Designing a minibinder for a bacterial PhnB-like protein

The binder covers a mostly helical patch on its target, a bacterial PhnB-like domain-containing protein. Nonpolar side chains lie among polar ones here, and neighbouring strands add a tryptophan, a cysteine and glutamines.

Target sequence: MTNQIYPCLWFNGQAQAAATFYCSIFKNSKITADNQMVVTFELNGKKFMGLNAGPQFKFNEAVSFVVDCETQEEIDYYWEKLTANGGSDGQCGWLKDQFGVSWQIVPTILPKLLSDPAKAQKVIQVYMQMKKFDIEKLANA

Starting binder sequence: SLDVVDAHFESMAALYLANLKPEHRERAREQFEAIRADVRAQAGKKSLQELLEDLGEGMFTVFSRFFNQ

Folding the sequences together gives this model.
């Protein structure tokens, strides 16, 4: 396909380590090309490029990757794996991985819960207290 | 009805703004209003349920970004 758009992630020498890390987490994933400067890989069928281009840029919250999860088991899995080896917890489903890349691990039920005017106030107050989302607590809020 | 959308917006916005740092409130309100405007522009193209879900998702996204700052 022409006109394909995909992320290129800037690293200071860690592109291959990052690609290997992500491919160990996302089951439908693979590294498709690798040299010392560039690694291309797929996560759940989506193309990514990692670029070893030096220390000039750092990741921040301006860009994040969202993982939509249907079950608590999926949320727990991605949270644990992505924060491993020096990552950090954020609030309201946010996290940073060991390379400083931002992710959001979000339950697919959340928009439906927030669409209900009778429940939204309680749902909001509950999720404001969460780092990793808990579907049962959101649904029973 | 767009009245339902607006009332739901105001209810969520009030709670969200009260829980953001004061220095973020003006910018957050501007972005919440942009979400409402975009949702209202889809009236007639989407069901009320879809509009309410879009509103909830959009406002959550804006809030969570500021809340993590």
């Amino acid at each position: 396909m022409t006109n394909q758009i995909y992320p290129c992630l800037w690293f200071n020498g860690q592109a291959q380590a990052a690609a290997t890390f992500y491919c160990s987490i996302f089951k439908n994933s693979k590294i498709t090309a690798d040299n010392q400067m560039v690694v291309t890989f797929e996560l759940n069928g989506k193309k990514f490029m990692g670029l070893n281009a030096g220390p000039q840029f750092k990741f921040n919250e301006a860009v994040s990757f969202v993982v939509d999860c249907e079950t608590q088991e999926e949320i727990d899995y991605y949270w644990e794996k992505l924060t491993a080896n020096g990552g950090s917890d954020g609030q309201c489903g946010w996290l940073k991985d060991q390379f400083g890349v931002s992710w959001q691990i979000v339950p697919t039920i959340l928009p439906k819960l927030l669409s209900d005017p009778a429940k939204a106030q309680k749902v909001i107050q509950v999720y404001m207290q969460m780092k990793k989302f808990d579907i049962e607590k959101l649904a029973n809020a | 009805s767009l009245d339902v959308v607006d009332a739901h917006f105001e209810s969520m916005a009030a709670l969200y703004l009260a829980n953001l740092k004061p220095e973020h409130r003006e910018r957050a309100r501007e972005q919440f209003e942009a979400i409402r405007a975009d949702v209202r522009a889809q009236a007639g193209k989407k069901s009320l349920q879809e509009l309410l879900e879009d509103l909830g998702e959009g406002m959550f996204t804006v809030f969570s970004r500021f809340f993590n700052q």

All structures and binding changes below are computed, and none is confirmed by measurement.

The 69-residue binder meets the target with helices 1 and 3. Helix 1 lies along target residues from L114 to M128, while helix 3 runs from target S115 and P111 past Y127 to Q91, C92 and W94. Each candidate is made from the best design so far, called the template, and compared with it.

1. Problem: Is the E53W candidate predicted to bind better than the template, worse, or the same? Solution: Worse. Binder E53, on helix 3, rests against target P111, K112 and S115. Tryptophan keeps P111 and K112 but leaves S115. Binder Q49 also loses its hydrogen bond to S115, and binder E57 its contact with P111, although binder L52 gains target P117. The bulky ring may unsettle its neighbours. The template keeps E53.

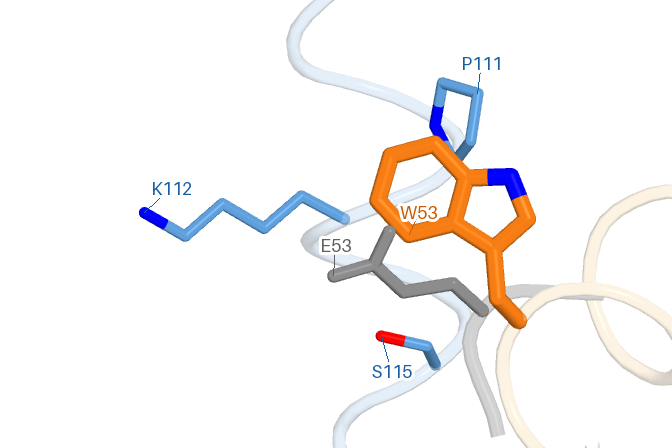
E53W is shown beside target P111, K112 and S115, with the old side chain gray, the new one orange and target residues blue. Throughout, dashed lines are the polar contacts of just the one model drawn; only those that persist from model to model count as bonds in the text.

2. Problem: If we swap in F67T, does the binder's predicted hold change? Solution: Yes, it weakens greatly. Binder F67, near the end of helix 3, lies against target Q91 and C92. With threonine, the binder cannot be placed reliably. A small polar side chain probably cannot cover the surface that the ring does, and F67 stays.

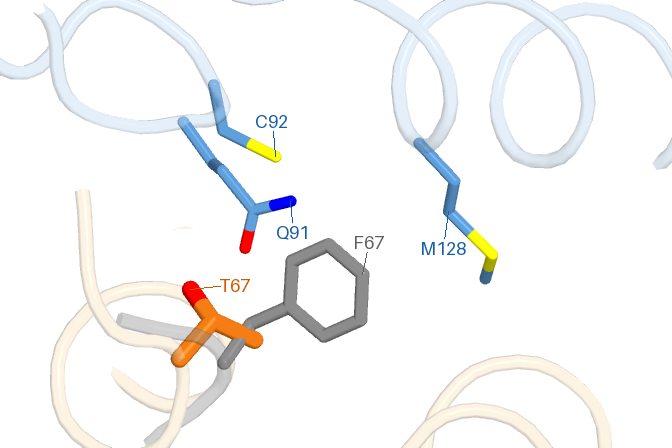
F67T is overlaid on the template's pose, with target Q91, C92 and M128.

3. Problem: Weaker or stronger in prediction: the binder with T61N? Solution: Much weaker. Binder T61, on helix 3, has no consistent target contact, and the candidate has no dependable bound arrangement, so contacts do not explain the loss. Asparagine's poor fit to helices may play a part. The template is unchanged.

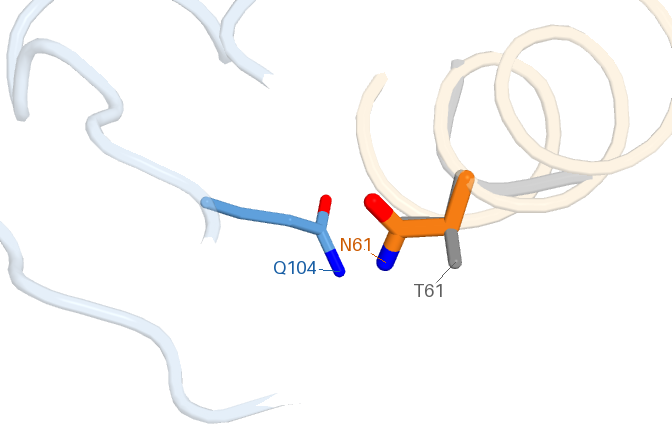
T61N is overlaid on the template's pose, with target Q104.

4. Problem: Does N19W make predicted binding better, worse, or the same? Solution: Far worse. Binder N19, on helix 1, touches target M128. Tryptophan can pair well with methionine, yet this candidate finds no convincing position on the target. The site may lack room for so large a ring, and the mutation is dropped.

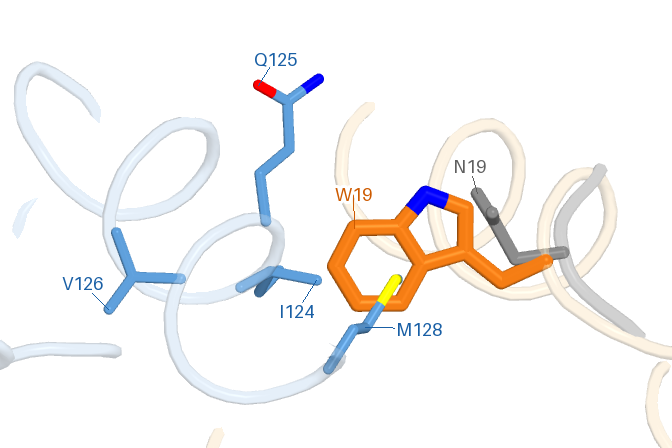
N19W is overlaid on the template's pose, with target I124, Q125, V126 and M128.

5. Problem: With E57K swapped in, is the binder expected to hold on any differently? Solution: Yes, far less well. Binder E57, on helix 3, leans on target P111, and with lysine the binder's placement becomes uncertain. Reversing the charge could bring repulsion from nearby target K112, although the template shows no salt bridge there. E57 is retained.

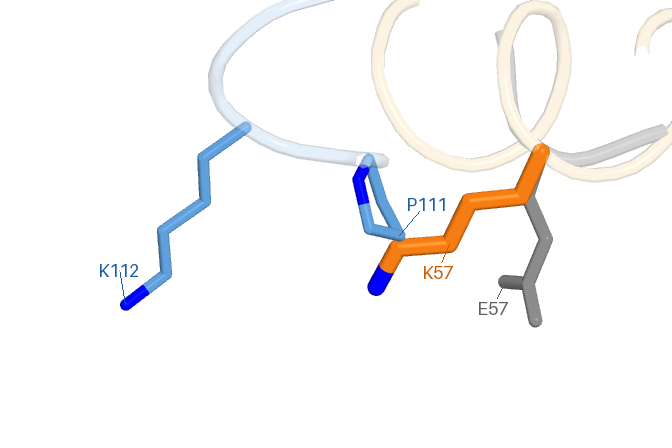
E57K is overlaid on the template's pose, with target P111 and K112.

6. Problem: Is modelled binding weaker or stronger with N19D? Solution: Much weaker. Aspartate is about the size of the binder asparagine that meets target M128, but no trustworthy complex emerges. A negative charge beside this nonpolar side chain is probably costly. Together with N19W, this suggests that both size and charge matter here, and N19 stays.

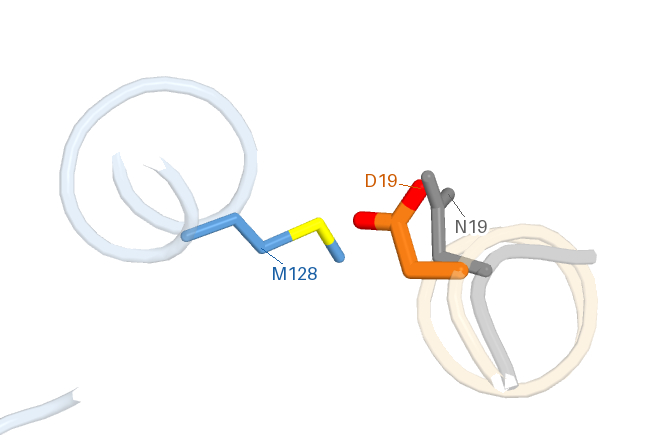
N19D is overlaid on the template's pose, with target M128.

7. Problem: Is the E23R candidate expected to bind better, worse, or the same? Solution: Better. Binder position 23 is on helix 2, where neither glutamate nor arginine keeps in touch with the target, so its contacts do not explain the gain. The reversed charge might alter the binder's own stability or its longer-range electrostatics. This candidate becomes the template.

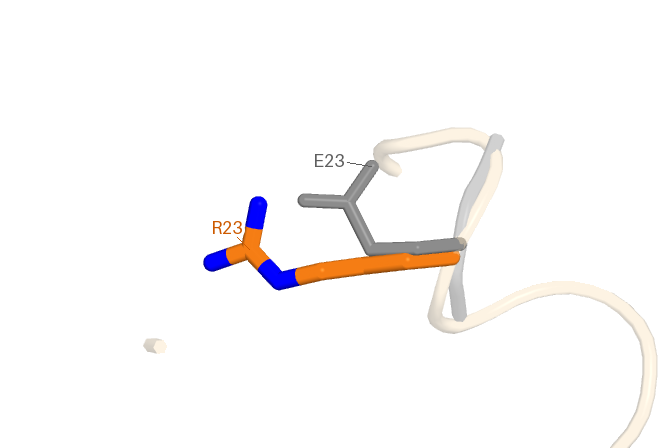
E23R is shown with no target residue close enough to be drawn.

8. Problem: If we swap in L15E, does the modelled hold change? Solution: Yes, it falls sharply. In the new template, binder L15 on helix 1 nestles among target Q121, I124, Q125 and M128. Glutamate leaves the binding arrangement unresolved, plausibly because a charge is hard to bury against isoleucine and methionine. The template keeps L15.

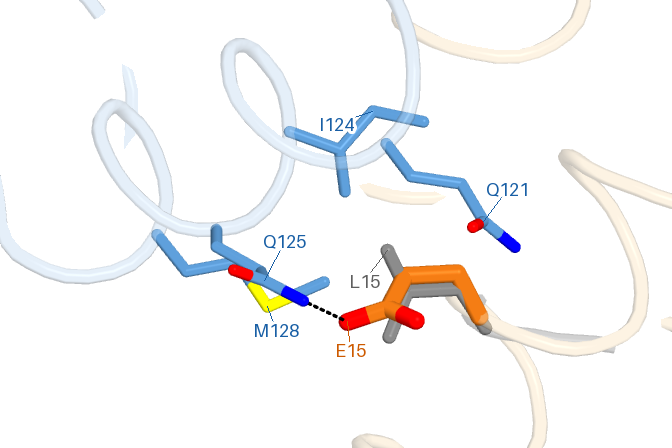
L15E is shown with target Q121, I124, Q125 and M128.

9. Problem: Weaker or stronger in prediction: T61N on the template carrying E23R? Solution: Much weaker. Binder T61 still has no lasting target partner, and asparagine again leaves the binder's position in doubt. The arginine on helix 2 does not rescue this mutation, which is set aside.

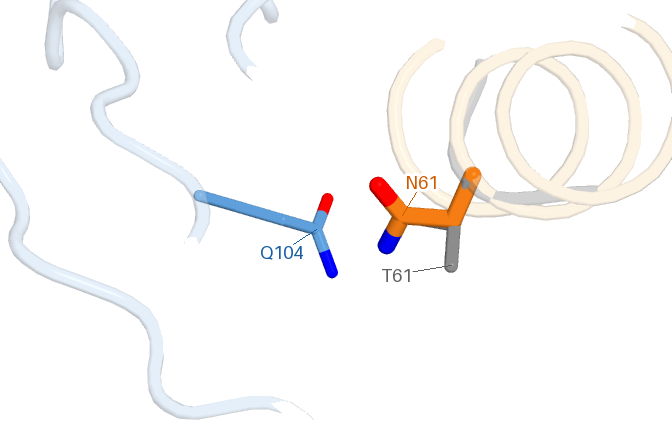
T61N is overlaid on the template's pose, with target Q104.

10. Problem: Is predicted binding better, worse, or the same with L52Y? Solution: Far worse. Binder L52, on helix 3, sits against target S115. Tyrosine keeps that contact and reaches target P117, but binder L15 loses target Q125 and binder E53 loses target P111. The larger ring may shift how the helices sit, so that a local gain costs contacts elsewhere. L52 stays.

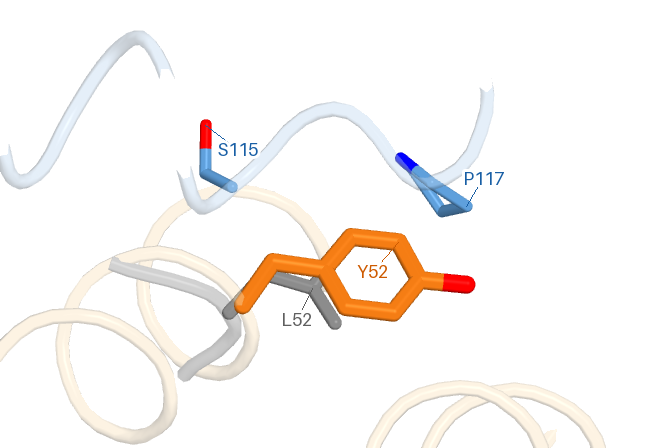
L52Y is shown with target S115 and P117.

11. Problem: Does swapping in N68L alter the binder's computed hold? Solution: Yes, it loses a great deal. Binder N68, at the end of helix 3, touches target Q91 and W94 and hydrogen-bonds to the Q91 backbone. Leucine touches the same residues but cannot make that bond. Binder S64 also loses its hydrogen bond to W94, and binder E53 and F60 lose target P111 and V106, respectively, while binder Y16 gains target M128. The polar links seem to anchor this end of the helix, and N68 is kept.

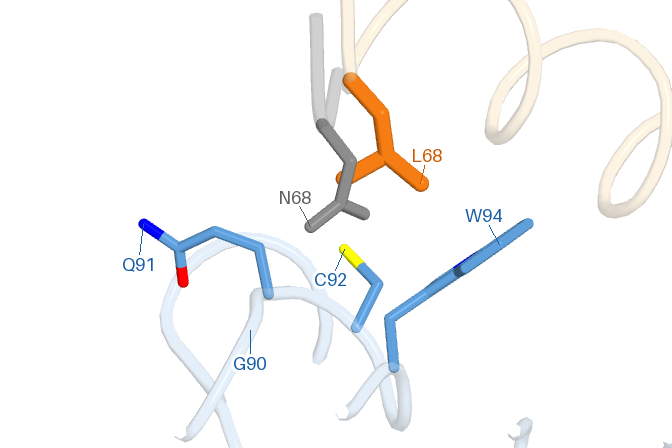
N68L is shown with target G90, Q91, C92 and W94.

12. Problem: Weaker or stronger, as modelled: the binder with L15Y? Solution: Weaker. Tyrosine retains leucine's contacts with target I124 and M128 but gives up Q121 and Q125. The backbone hydrogen bond between binder S11 and target Q121 also disappears. A long, flat ring may fit this spot less closely than leucine, which remains in the template.

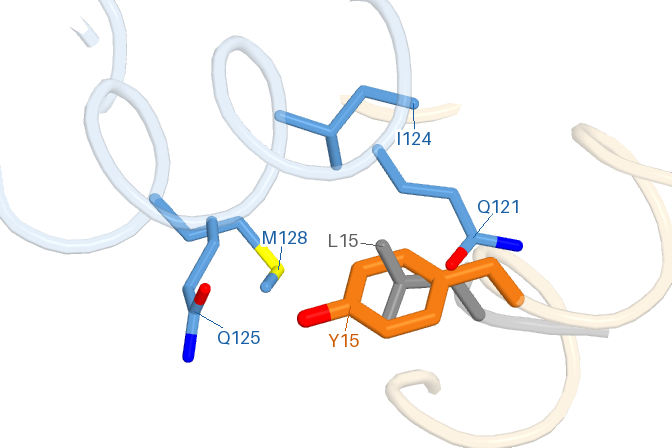
L15Y is shown with target Q121, I124, Q125 and M128.

13. Problem: Is the Y16H candidate predicted to bind better, worse, or the same? Solution: Better. Binder Y16, on helix 1, lies against target I124 and Y127 and hydrogen-bonds to Y127. Histidine keeps the bond and the I124 contact, though it no longer presses against Y127. Meanwhile, binder M12 gains target A120, and binder F67 gains target M128. The smaller ring may let both helices settle closer. Y16H joins E23R in the template.

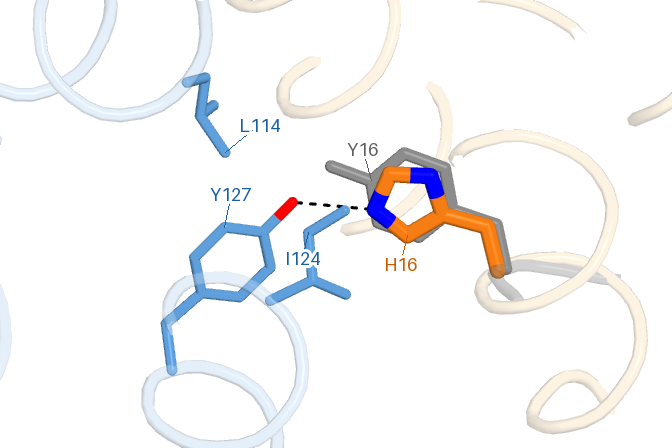
Y16H is shown with target L114, I124 and Y127.

14. Problem: If we swap T61N into this template, does the predicted hold change? Solution: Yes, it drops steeply. As before, binder T61 makes no persistent target contact, and the candidate cannot be positioned with confidence. The same result on different templates suggests a role within the binder's own structure, though the contacts cannot establish one. T61 stays.

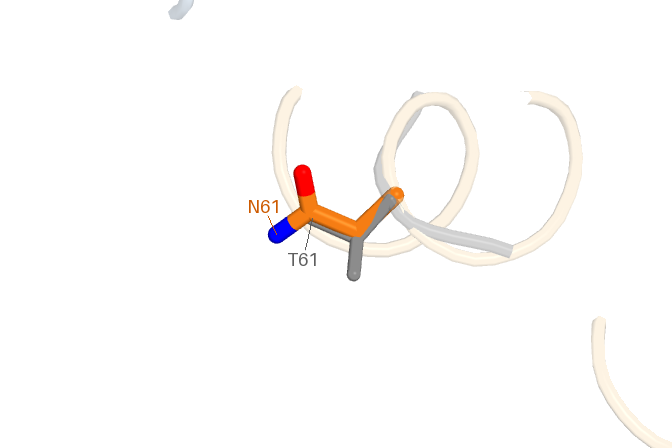
T61N is overlaid on the template's pose, with no target residue close enough to be drawn.

15. Problem: Is binding expected to be weaker or stronger with L15F? Solution: Much weaker. Phenylalanine preserves leucine's contacts with target I124, Q125 and M128 but loses Q121, and the backbone hydrogen bond between binder S11 and Q121 goes too. Tyrosine disrupts the same bond, which suggests that this position needs leucine's shape as well as its nonpolar character. L15 is retained.

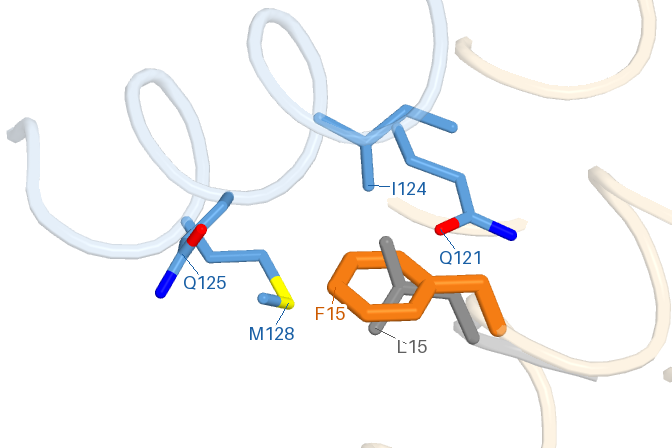
L15F is shown with target Q121, I124, Q125 and M128.

16. Problem: Does F60A leave computed binding better, worse, or the same? Solution: Far worse. Binder F60, on helix 3, fits against target C92, V106, L110, Y127 and F133. With alanine, no reliable bound structure appears. A methyl group probably leaves most of this nonpolar pocket empty, and the template keeps F60.

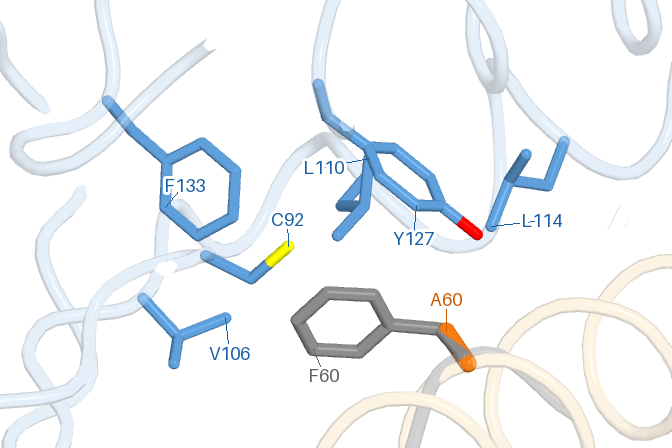
F60A is overlaid on the template's pose, with target C92, V106, L110, L114, Y127 and F133.

The best design carries Y16H and E23R. It is predicted to bind far better than the starting binder, and its interface is modelled with confidence.

Final binder sequence: SLDVVDAHFESMAALHLANLKPRHRERAREQFEAIRADVRAQAGKKSLQELLEDLGEGMFTVFSRFFNQ

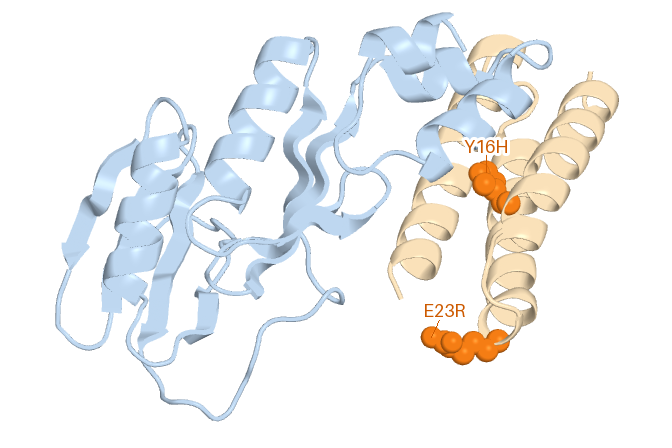
The whole final complex shows the target in pale blue and the binder in pale orange, with the Y16H and E23R side chains as orange spheres.

For this target, the predictions favor a closely fitted nonpolar centre. Binder F60 supplies a large ring for the pocket around target V106, L110 and F133, and binder F67 supplies another against target Q91, C92 and M128. At binder position 15, leucine suits the surface around target I124 better than glutamate or either aromatic tried. Histidine is preferred to tyrosine at binder position 16, where it still bonds to target Y127, and small, neutral asparagine is preferred at 19. Binder M12 and F63 add nonpolar contacts but are untested.

Around that centre, the predictions favor keeping the hydrogen bonds, notably from binder N68 to the target Q91 backbone. Binder H8, S11, Q49 and S64 bond to target L114, Q121, S115 and W94, respectively, though none is mutated here. Binder L52, E53 and E57 suit the edge around target P111 and S115, while binder T61 and R23 are favored without any steady target contact. The changes to avoid, by these predictions, are larger rings at binder positions 15, 19, 52 and 53, negative charge at 15 or 19, lysine at 57, asparagine at 61, leucine at 68, and small side chains at 60 or 67.